# Single-residue replacements in a minibinder against a Nonomuraea dioxygenase family protein

The target was a 2,4'-dihydroxyacetophenone dioxygenase family protein from Nonomuraea, or possibly one domain of it. The site lay mainly on a helix near its C terminus and the loop that followed, where hydrophobic side chains sat among charged ones.

Target sequence: MHSSAQEELYLTASKVPWVPQGDGIYFKPLRINRRAGSWINLLKVQRAGRVNRHRHLGPVEAYVLEGSWRYLERDWVAKAGDFVFEADNDIHTLEVVGDAEMITLFSIHGPFEYLDDRDNIIGTETADSKLDRYVRHCEQFGIELAPIIF

Starting binder, 65 residues: SKEAIRARMRELRAEIEELTGKIGVVAAEVAGDGNPSPALRARLSSLEVDRRVARQQLKVARAKL

The predicted pose of the binder on its target:
């Protein structure tokens, strides 16, 4: 264990890299809280892109910065300036709408699990897996880690 | 200051050594278990992430020296 826990964070987000997640999806981590198993990131999804069907084990908050997207399971479209809250155990598939990529701030409170069409778990993301992706990316490109690891 | 950087590097080296020892113990437990629990596998993964973070921090600190 390192020194005492970090009590605050000021971050110049432009200095944090976009980390590839695959399939035209990138995340920019803003805070990774390992003890709580939660994290906050910007998510960028390419035009016509999709975040495949998954279940969040905890609640999710979102604020849309750019572009528009929908959950296939819902009848609304989130657009820039909109706020979204989903309770724990929500299953959804995110699809970018319109002619541009989307960028959304997500606050994620627990793991999420990618599901096949029979709802078998085929992949899991956690605060630790996101941290590992971020560190591997920074290692590859010689980027200093931002003070976002709690 | 360079003294602060060197102190940080010593802390990071000590942490990496401690983590490497823990990883060795837990990895042996995983390898020796025909059906290691999800918790045991998660503990190994978490220790490996800890060490990766510490190694990157050390690399950056060394570059500032």
């Amino acid at each position: 264990m390192h020194s005492s826990a970090q009590e605050e964070l000021y971050l110049t987000a432009s200095k944090v890299p976009w980390v590839p997640q695959g399939d035209g999806i990138y995340f920019k981590p803003l805070r990774i809280n390992r003890r709580a198993g939660s994290w906050i990131n910007l998510l960028k999804v390419q035009r016509a892109g999709r975040v495949n069907r998954h279940r969040h084990l905890g609640p999710v908050e979102a604020y849309v910065l750019e572009g528009s997207w929908r959950y296939l399971e819902r009848d609304w479209v989130a657009k820039a300036g909109d706020f979204v809250f989903e309770a724990d155990n929500d299953i959804h598939t995110l699809e970018v709408v319109g002619d541009a990529e989307m960028i959304t701030l997500f606050s994620i409170h627990g793991p999420f699990e990618y599901l096949d069409d029979r709802d078998n778990i085929i992949g899991t993301e956690t605060a630790d897996s996101k941290l590992d992706r971020y560190v591997r990316h920074c290692e590859q490109f010689g980027i200093e880690l931002a003070p976002i690891i709690f | 200051s360079k003294e602060a950087i060197r102190a940080r590097m010593r802390e990071l080296r000590a942490e990496i050594e401690e983590l490497t020892g823990k990883i060795g113990v837990v990895a042996a437990e995983v390898a020796g278990d025909g059906n290691p629990s999800p918790a045991l596998r998660a503990r190994l993964s978490s220790l490996e992430v800890d060490r990766r973070v510490a190694r990157q921090q050390l690399k950056v600190a060394r570059a500032k020296l």

All structures and binding outcomes here came from computational prediction, and none was measured.

The starting binder met the target with its second helix. Binder residues Val49, Arg52, Val53 and Gln56 formed the middle of the interface. At one end, binder Ser46 and Asp50 engaged target Arg34, and at the other, binder Val60 and Lys64 met target Glu144.

Variant 1 had glutamine in place of binder Arg52, which had rested against target Asp132, Val135 and Arg136, forming a salt bridge with Asp132 despite the like charge of Arg136. The replacement rendered the binder far less sticky toward the target in the prediction, and the starting design remained the current lead. The variant could not be placed reliably on the target. The arginine's packing and salt bridge probably outweighed any repulsion.

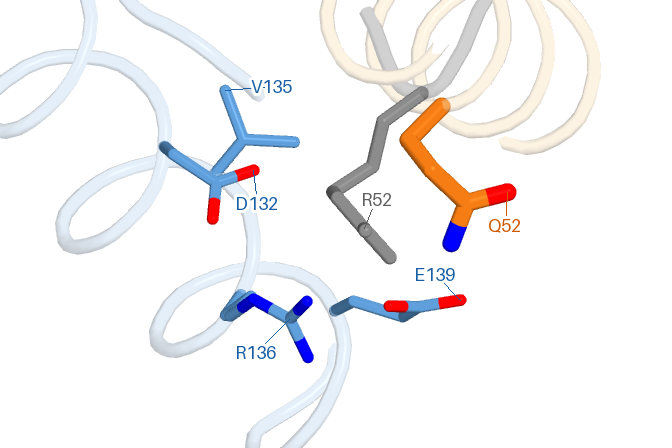
Glutamine (orange) in place of binder Arg52 (gray), laid onto the earlier design's pose, with target Asp132, Val135, Arg136 and Glu139 in blue. Dashes in these pictures mark polar contacts in a single prediction; the text follows the consensus of the predictions, so the two can differ.

Variant 2 had tyrosine in place of binder Ser46, a hydrogen-bond partner of target Arg34. In silico, its affinity declined relative to the current lead, and it was set aside. No dependable bound arrangement emerged, but the ring may have been too bulky to preserve the serine's polar contact.

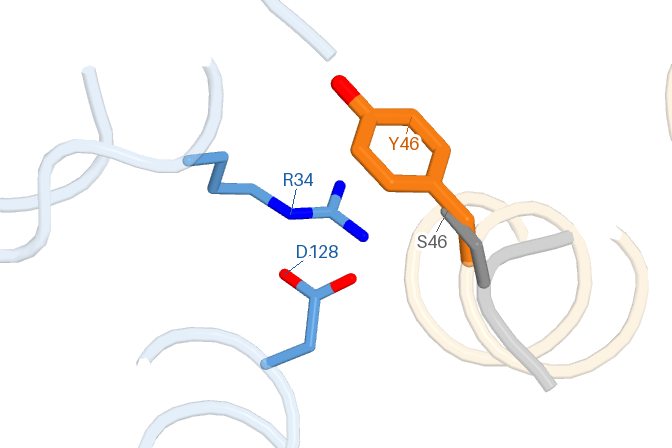
Tyrosine in place of binder Ser46, with target Arg34 and Asp128.

Variant 3 had tyrosine in place of binder Gln56, which had touched target Glu139 and Leu145 and hydrogen-bonded to the backbone of Ile143. Under this replacement, the interface was predicted to become much stronger, and the variant became the current lead. Tyr56 hydrogen-bonded to the backbones of target Cys138 and Ile143 and lay against both residues, as well as Glu139 and Leu145. The ring apparently filled the junction of helix and loop while retaining a polar tip, more than offsetting a lost contact between binder Val53 and target Ile149.

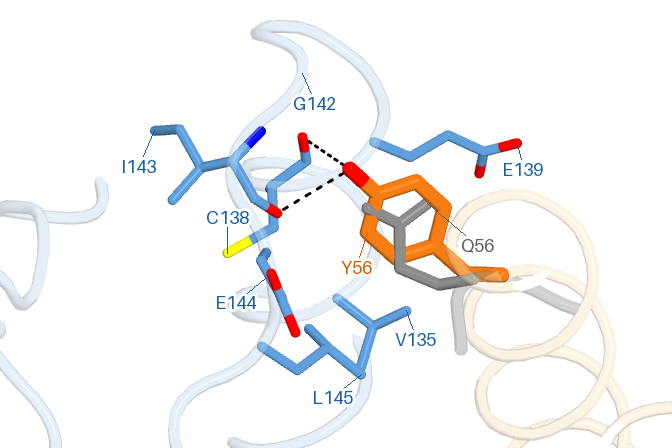
Tyrosine in place of binder Gln56, with target residues including Cys138, Glu139, Ile143 and Leu145.

Variant 4 had leucine in place of binder Glu15, a first-helix residue with no persistent target contact. Binding-wise, it was predicted to be essentially unchanged, and the replacement was not kept. The leucine also found no lasting partner, which probably explained the result.

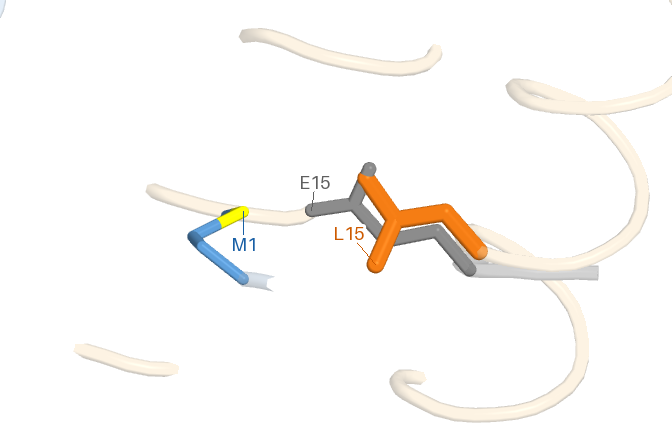
Leucine in place of binder Glu15, with target Met1.

Variant 5 had isoleucine in place of binder Val53, which had rested on target Leu131. The replacement amounted to a neutral edit for computed binding, and valine stayed. Isoleucine reached target Val135 as well as Leu131, but the added contact brought no evident benefit.

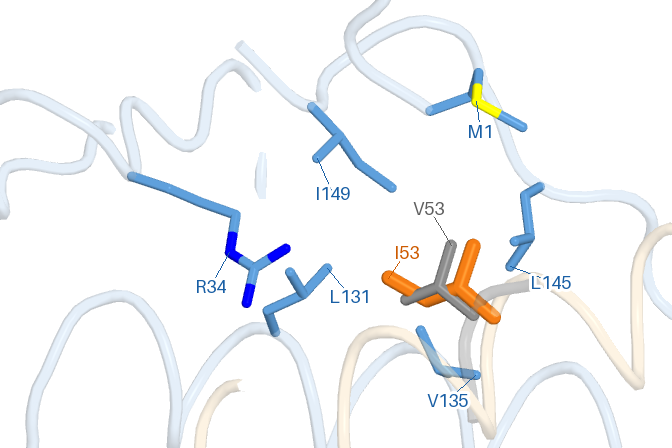
Isoleucine in place of binder Val53, with target residues including Leu131, Val135, Leu145 and Ile149.

Variant 6 had leucine in place of binder Val49, which had lain against target Leu131 and Asp132. Versus the current lead, it was predicted to be the stronger binder, and it was carried forward. Leu49 kept both contacts and extended to target Asp128. Elsewhere, binder Arg52 moved its salt bridge from target Asp132 to Glu139, and binder Ser46 lost a hydrogen bond it had been making to target Asp128. The longer side chain probably covered the target helix better, although the rearranged polar contacts may also have contributed.

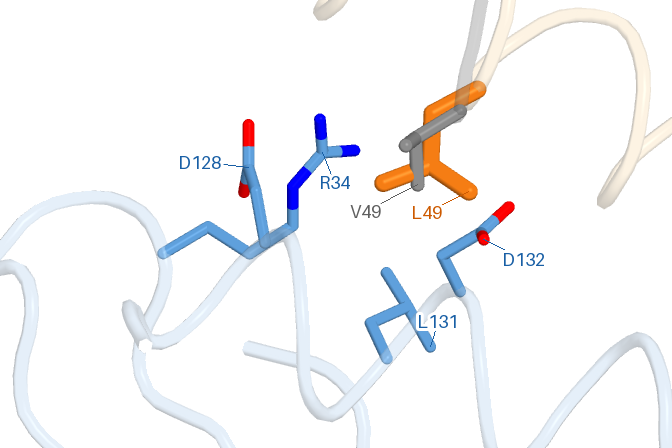
Leucine in place of binder Val49, with target Arg34, Asp128, Leu131 and Asp132.

Variant 7 had methionine in place of binder Arg52, which by then lay along target Val135 and Arg136 and paired with Glu139. The replacement left the modelled binder less sticky toward the target, so arginine was retained. Methionine touched target Asp132, Val135 and Arg136 but could form no salt bridge. Together with the glutamine result, this suggested that the position benefited from positive charge as well as length.

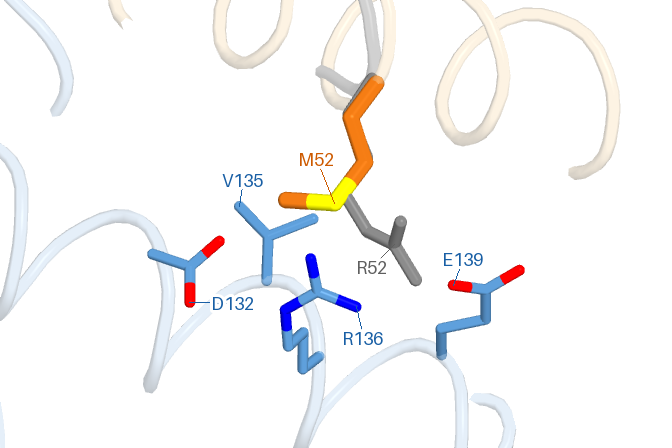
Methionine in place of binder Arg52, with target Asp132, Val135, Arg136 and Glu139.

Variant 8 had leucine in place of binder Tyr56, which had sat against target Cys138, Glu139, Ile143 and Leu145 and bonded to the backbone there. Its computed affinity fell below that of the current lead, and tyrosine stayed. Leucine still touched target Cys138, Glu139 and Leu145, but the Ile143 contact and the backbone hydrogen bonds were gone. Hydrophobic packing alone seemed unable to replace the tyrosine's reach and hydroxyl group.

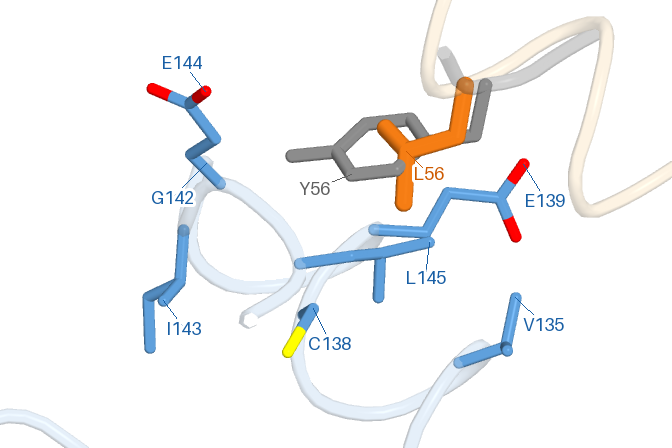
Leucine in place of binder Tyr56, with target residues including Cys138, Glu139, Ile143 and Leu145.

Variant 9 again had leucine in place of binder Glu15, now in the design containing Leu49, where the glutamate grazed target Met1. The predicted interface became neither stronger nor weaker, and the current lead stood. Leucine made no stable contact, and the marginal one it displaced had probably mattered little.

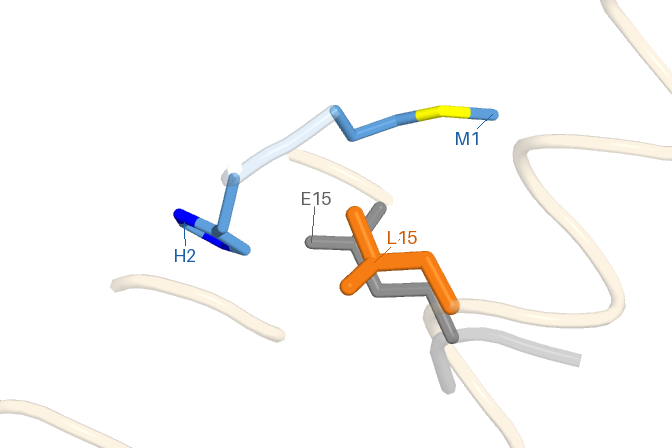
Leucine in place of binder Glu15, with target Met1 and His2.

Variant 10 had tryptophan in place of binder Val53, whose partner was still target Leu131. Predicted binding was severely impaired, and the variant was dropped. Its position on the target was too uncertain for contacts to be assigned. Since isoleucine had been tolerated, the likely cause was a ring system too large for the space between the binder and target helices.

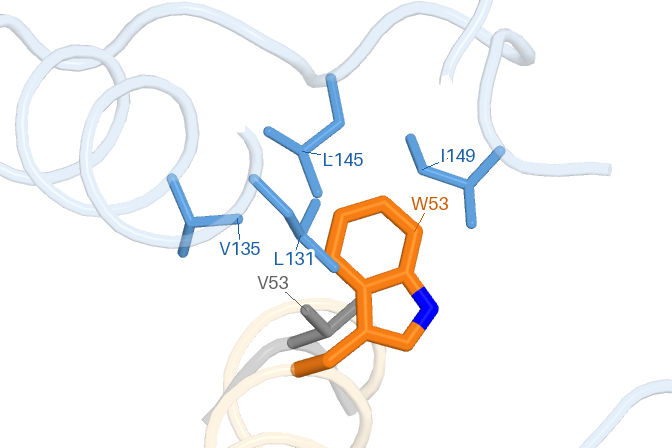
Tryptophan in place of binder Val53, with target Leu131, Val135, Leu145 and Ile149.

Variant 11 had glutamine in place of Leu65, the binder's C-terminal residue, which had no sustained contact with the target. This proved a neutral edit for modelled binding and was not adopted. Glutamine likewise stayed off the interface, and a new hydrogen bond from binder Glu15 to the backbone of target Met1 made no apparent difference.

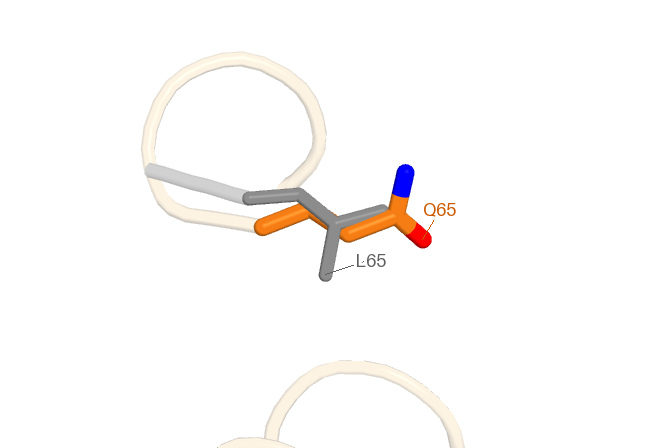
Glutamine in place of binder Leu65, with no target residue near enough to be drawn.

Variant 12 had histidine in place of binder Glu15, which had only brushed target Met1. It was predicted to bind about as well as the current lead, which was retained. Histidine hydrogen-bonded to the backbone of target Met1 and lay against Met1 and His2, while binder Glu11 also gained contact with Met1. Chain ends are often mobile, which may explain why these additions yielded no clear gain.

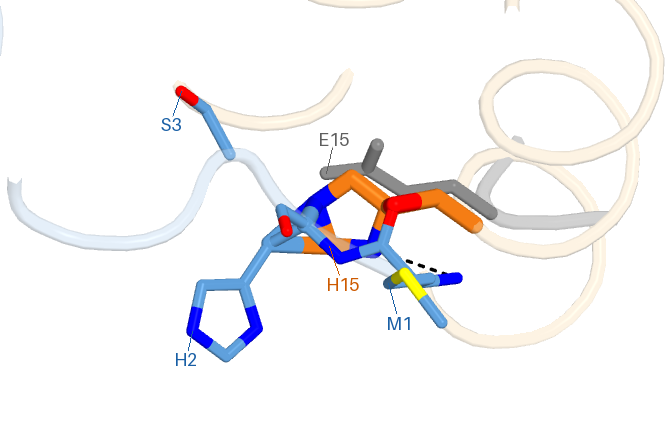
Histidine in place of binder Glu15, with target Met1, His2 and Ser3.

Variant 13 had asparagine in place of binder Ser1, which had no regular partner on the target. The replacement made the binder no more or less sticky in the prediction and was not kept. Asparagine also lay outside the interface, consistent with this outcome.

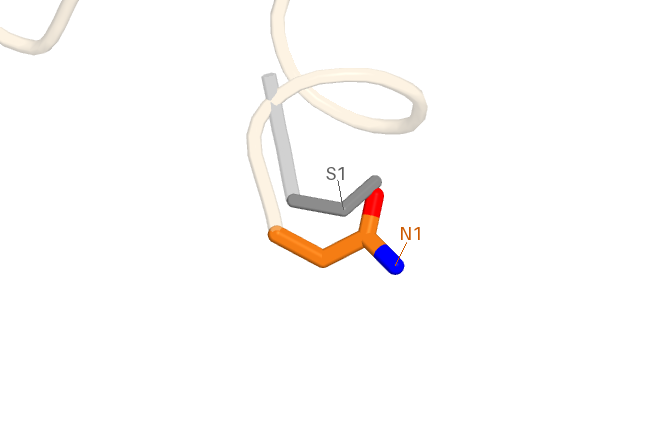
Asparagine in place of binder Ser1, with no target residue near enough to be drawn.

Variant 14 had arginine in place of binder Glu15, which had made glancing contact with target Met1. In silico, its affinity was on par with the current lead, and glutamate stayed. Arginine formed no lasting contact, suggesting that even the sign of the charge mattered little here.

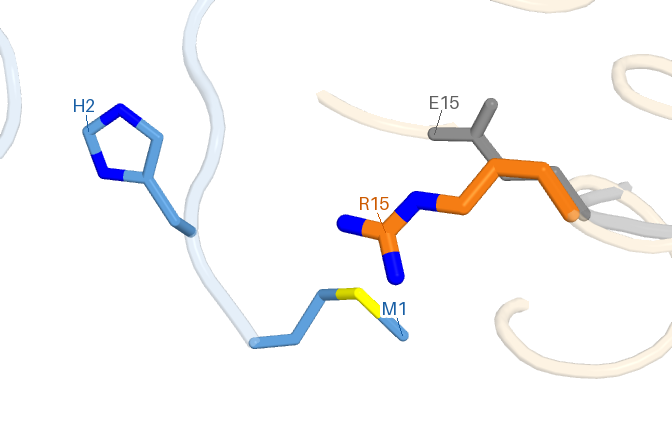
Arginine in place of binder Glu15, with target Met1 and His2.

Variant 15 had glycine in place of binder Leu19, a first-helix residue that had not consistently reached the target. Under this replacement, the computed interface was about as strong as before, and leucine was retained. Glycine only skimmed target Met1. It generally destabilizes helices, but no such cost showed in predicted binding.

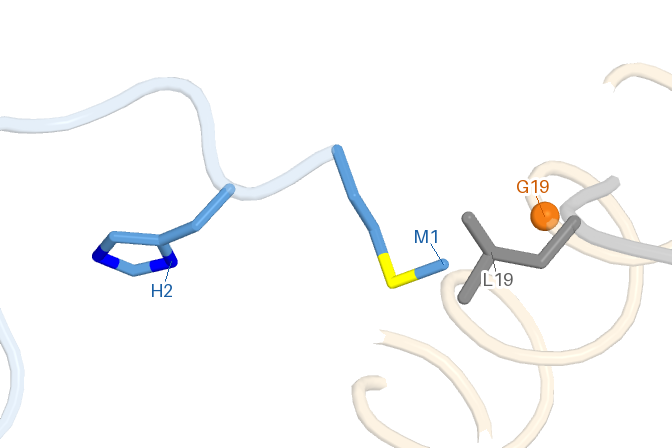
Glycine in place of binder Leu19, with target Met1 and His2.

Variant 16 had serine in place of binder Asp50, which had formed a salt bridge with target Arg34. Predicted binding was improved, and the variant became the current lead. Ser50 held the same arginine through a hydrogen bond. The contacts alone did not explain the gain, though a small neutral hydroxyl may cost less to remove from water than a carboxylate.

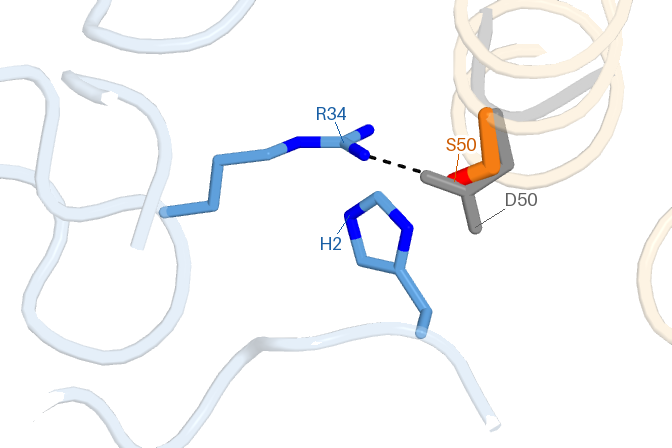
Serine in place of binder Asp50, with target His2 and Arg34.

Variant 16 was the best design overall, with predicted binding far better than that of the start. It combined leucine in place of Val49, serine in place of Asp50 and tyrosine in place of Gln56, and its interface was modelled with confidence.

Final sequence: SKEAIRARMRELRAEIEELTGKIGVVAAEVAGDGNPSPALRARLSSLELSRRVARYQLKVARAKL

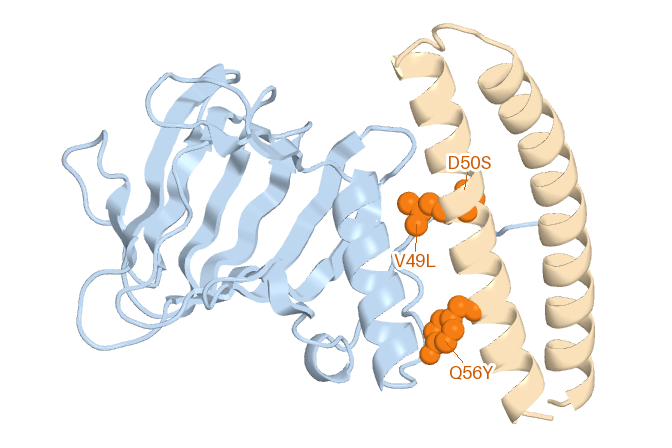
The final complex, with the target pale blue, the binder pale orange and the side chains that differ from the start as orange spheres.

Overall, the predictions favored an interface carried by the binder's second helix. They favored tyrosine at binder position 56, for packing and backbone hydrogen bonds at target Cys138 and Ile143, and leucine at 49, against target Asp128, Leu131 and Asp132. Arginine suited position 52, within reach of a target carboxylate, and valine or isoleucine suited 53, on target Leu131. Serines at 46 and 50 supplied small polar partners for target Arg34. Binder Val60 and Lys64 still engaged target Glu144 but were never varied.

The predictions disfavored large aromatic residues at binder positions 46 and 53, uncharged residues at 52 and a purely aliphatic residue at 56. Replacements in the binder's first helix and at its termini offered no predicted advantage, even though its Glu15 contacted target His2 in the final model.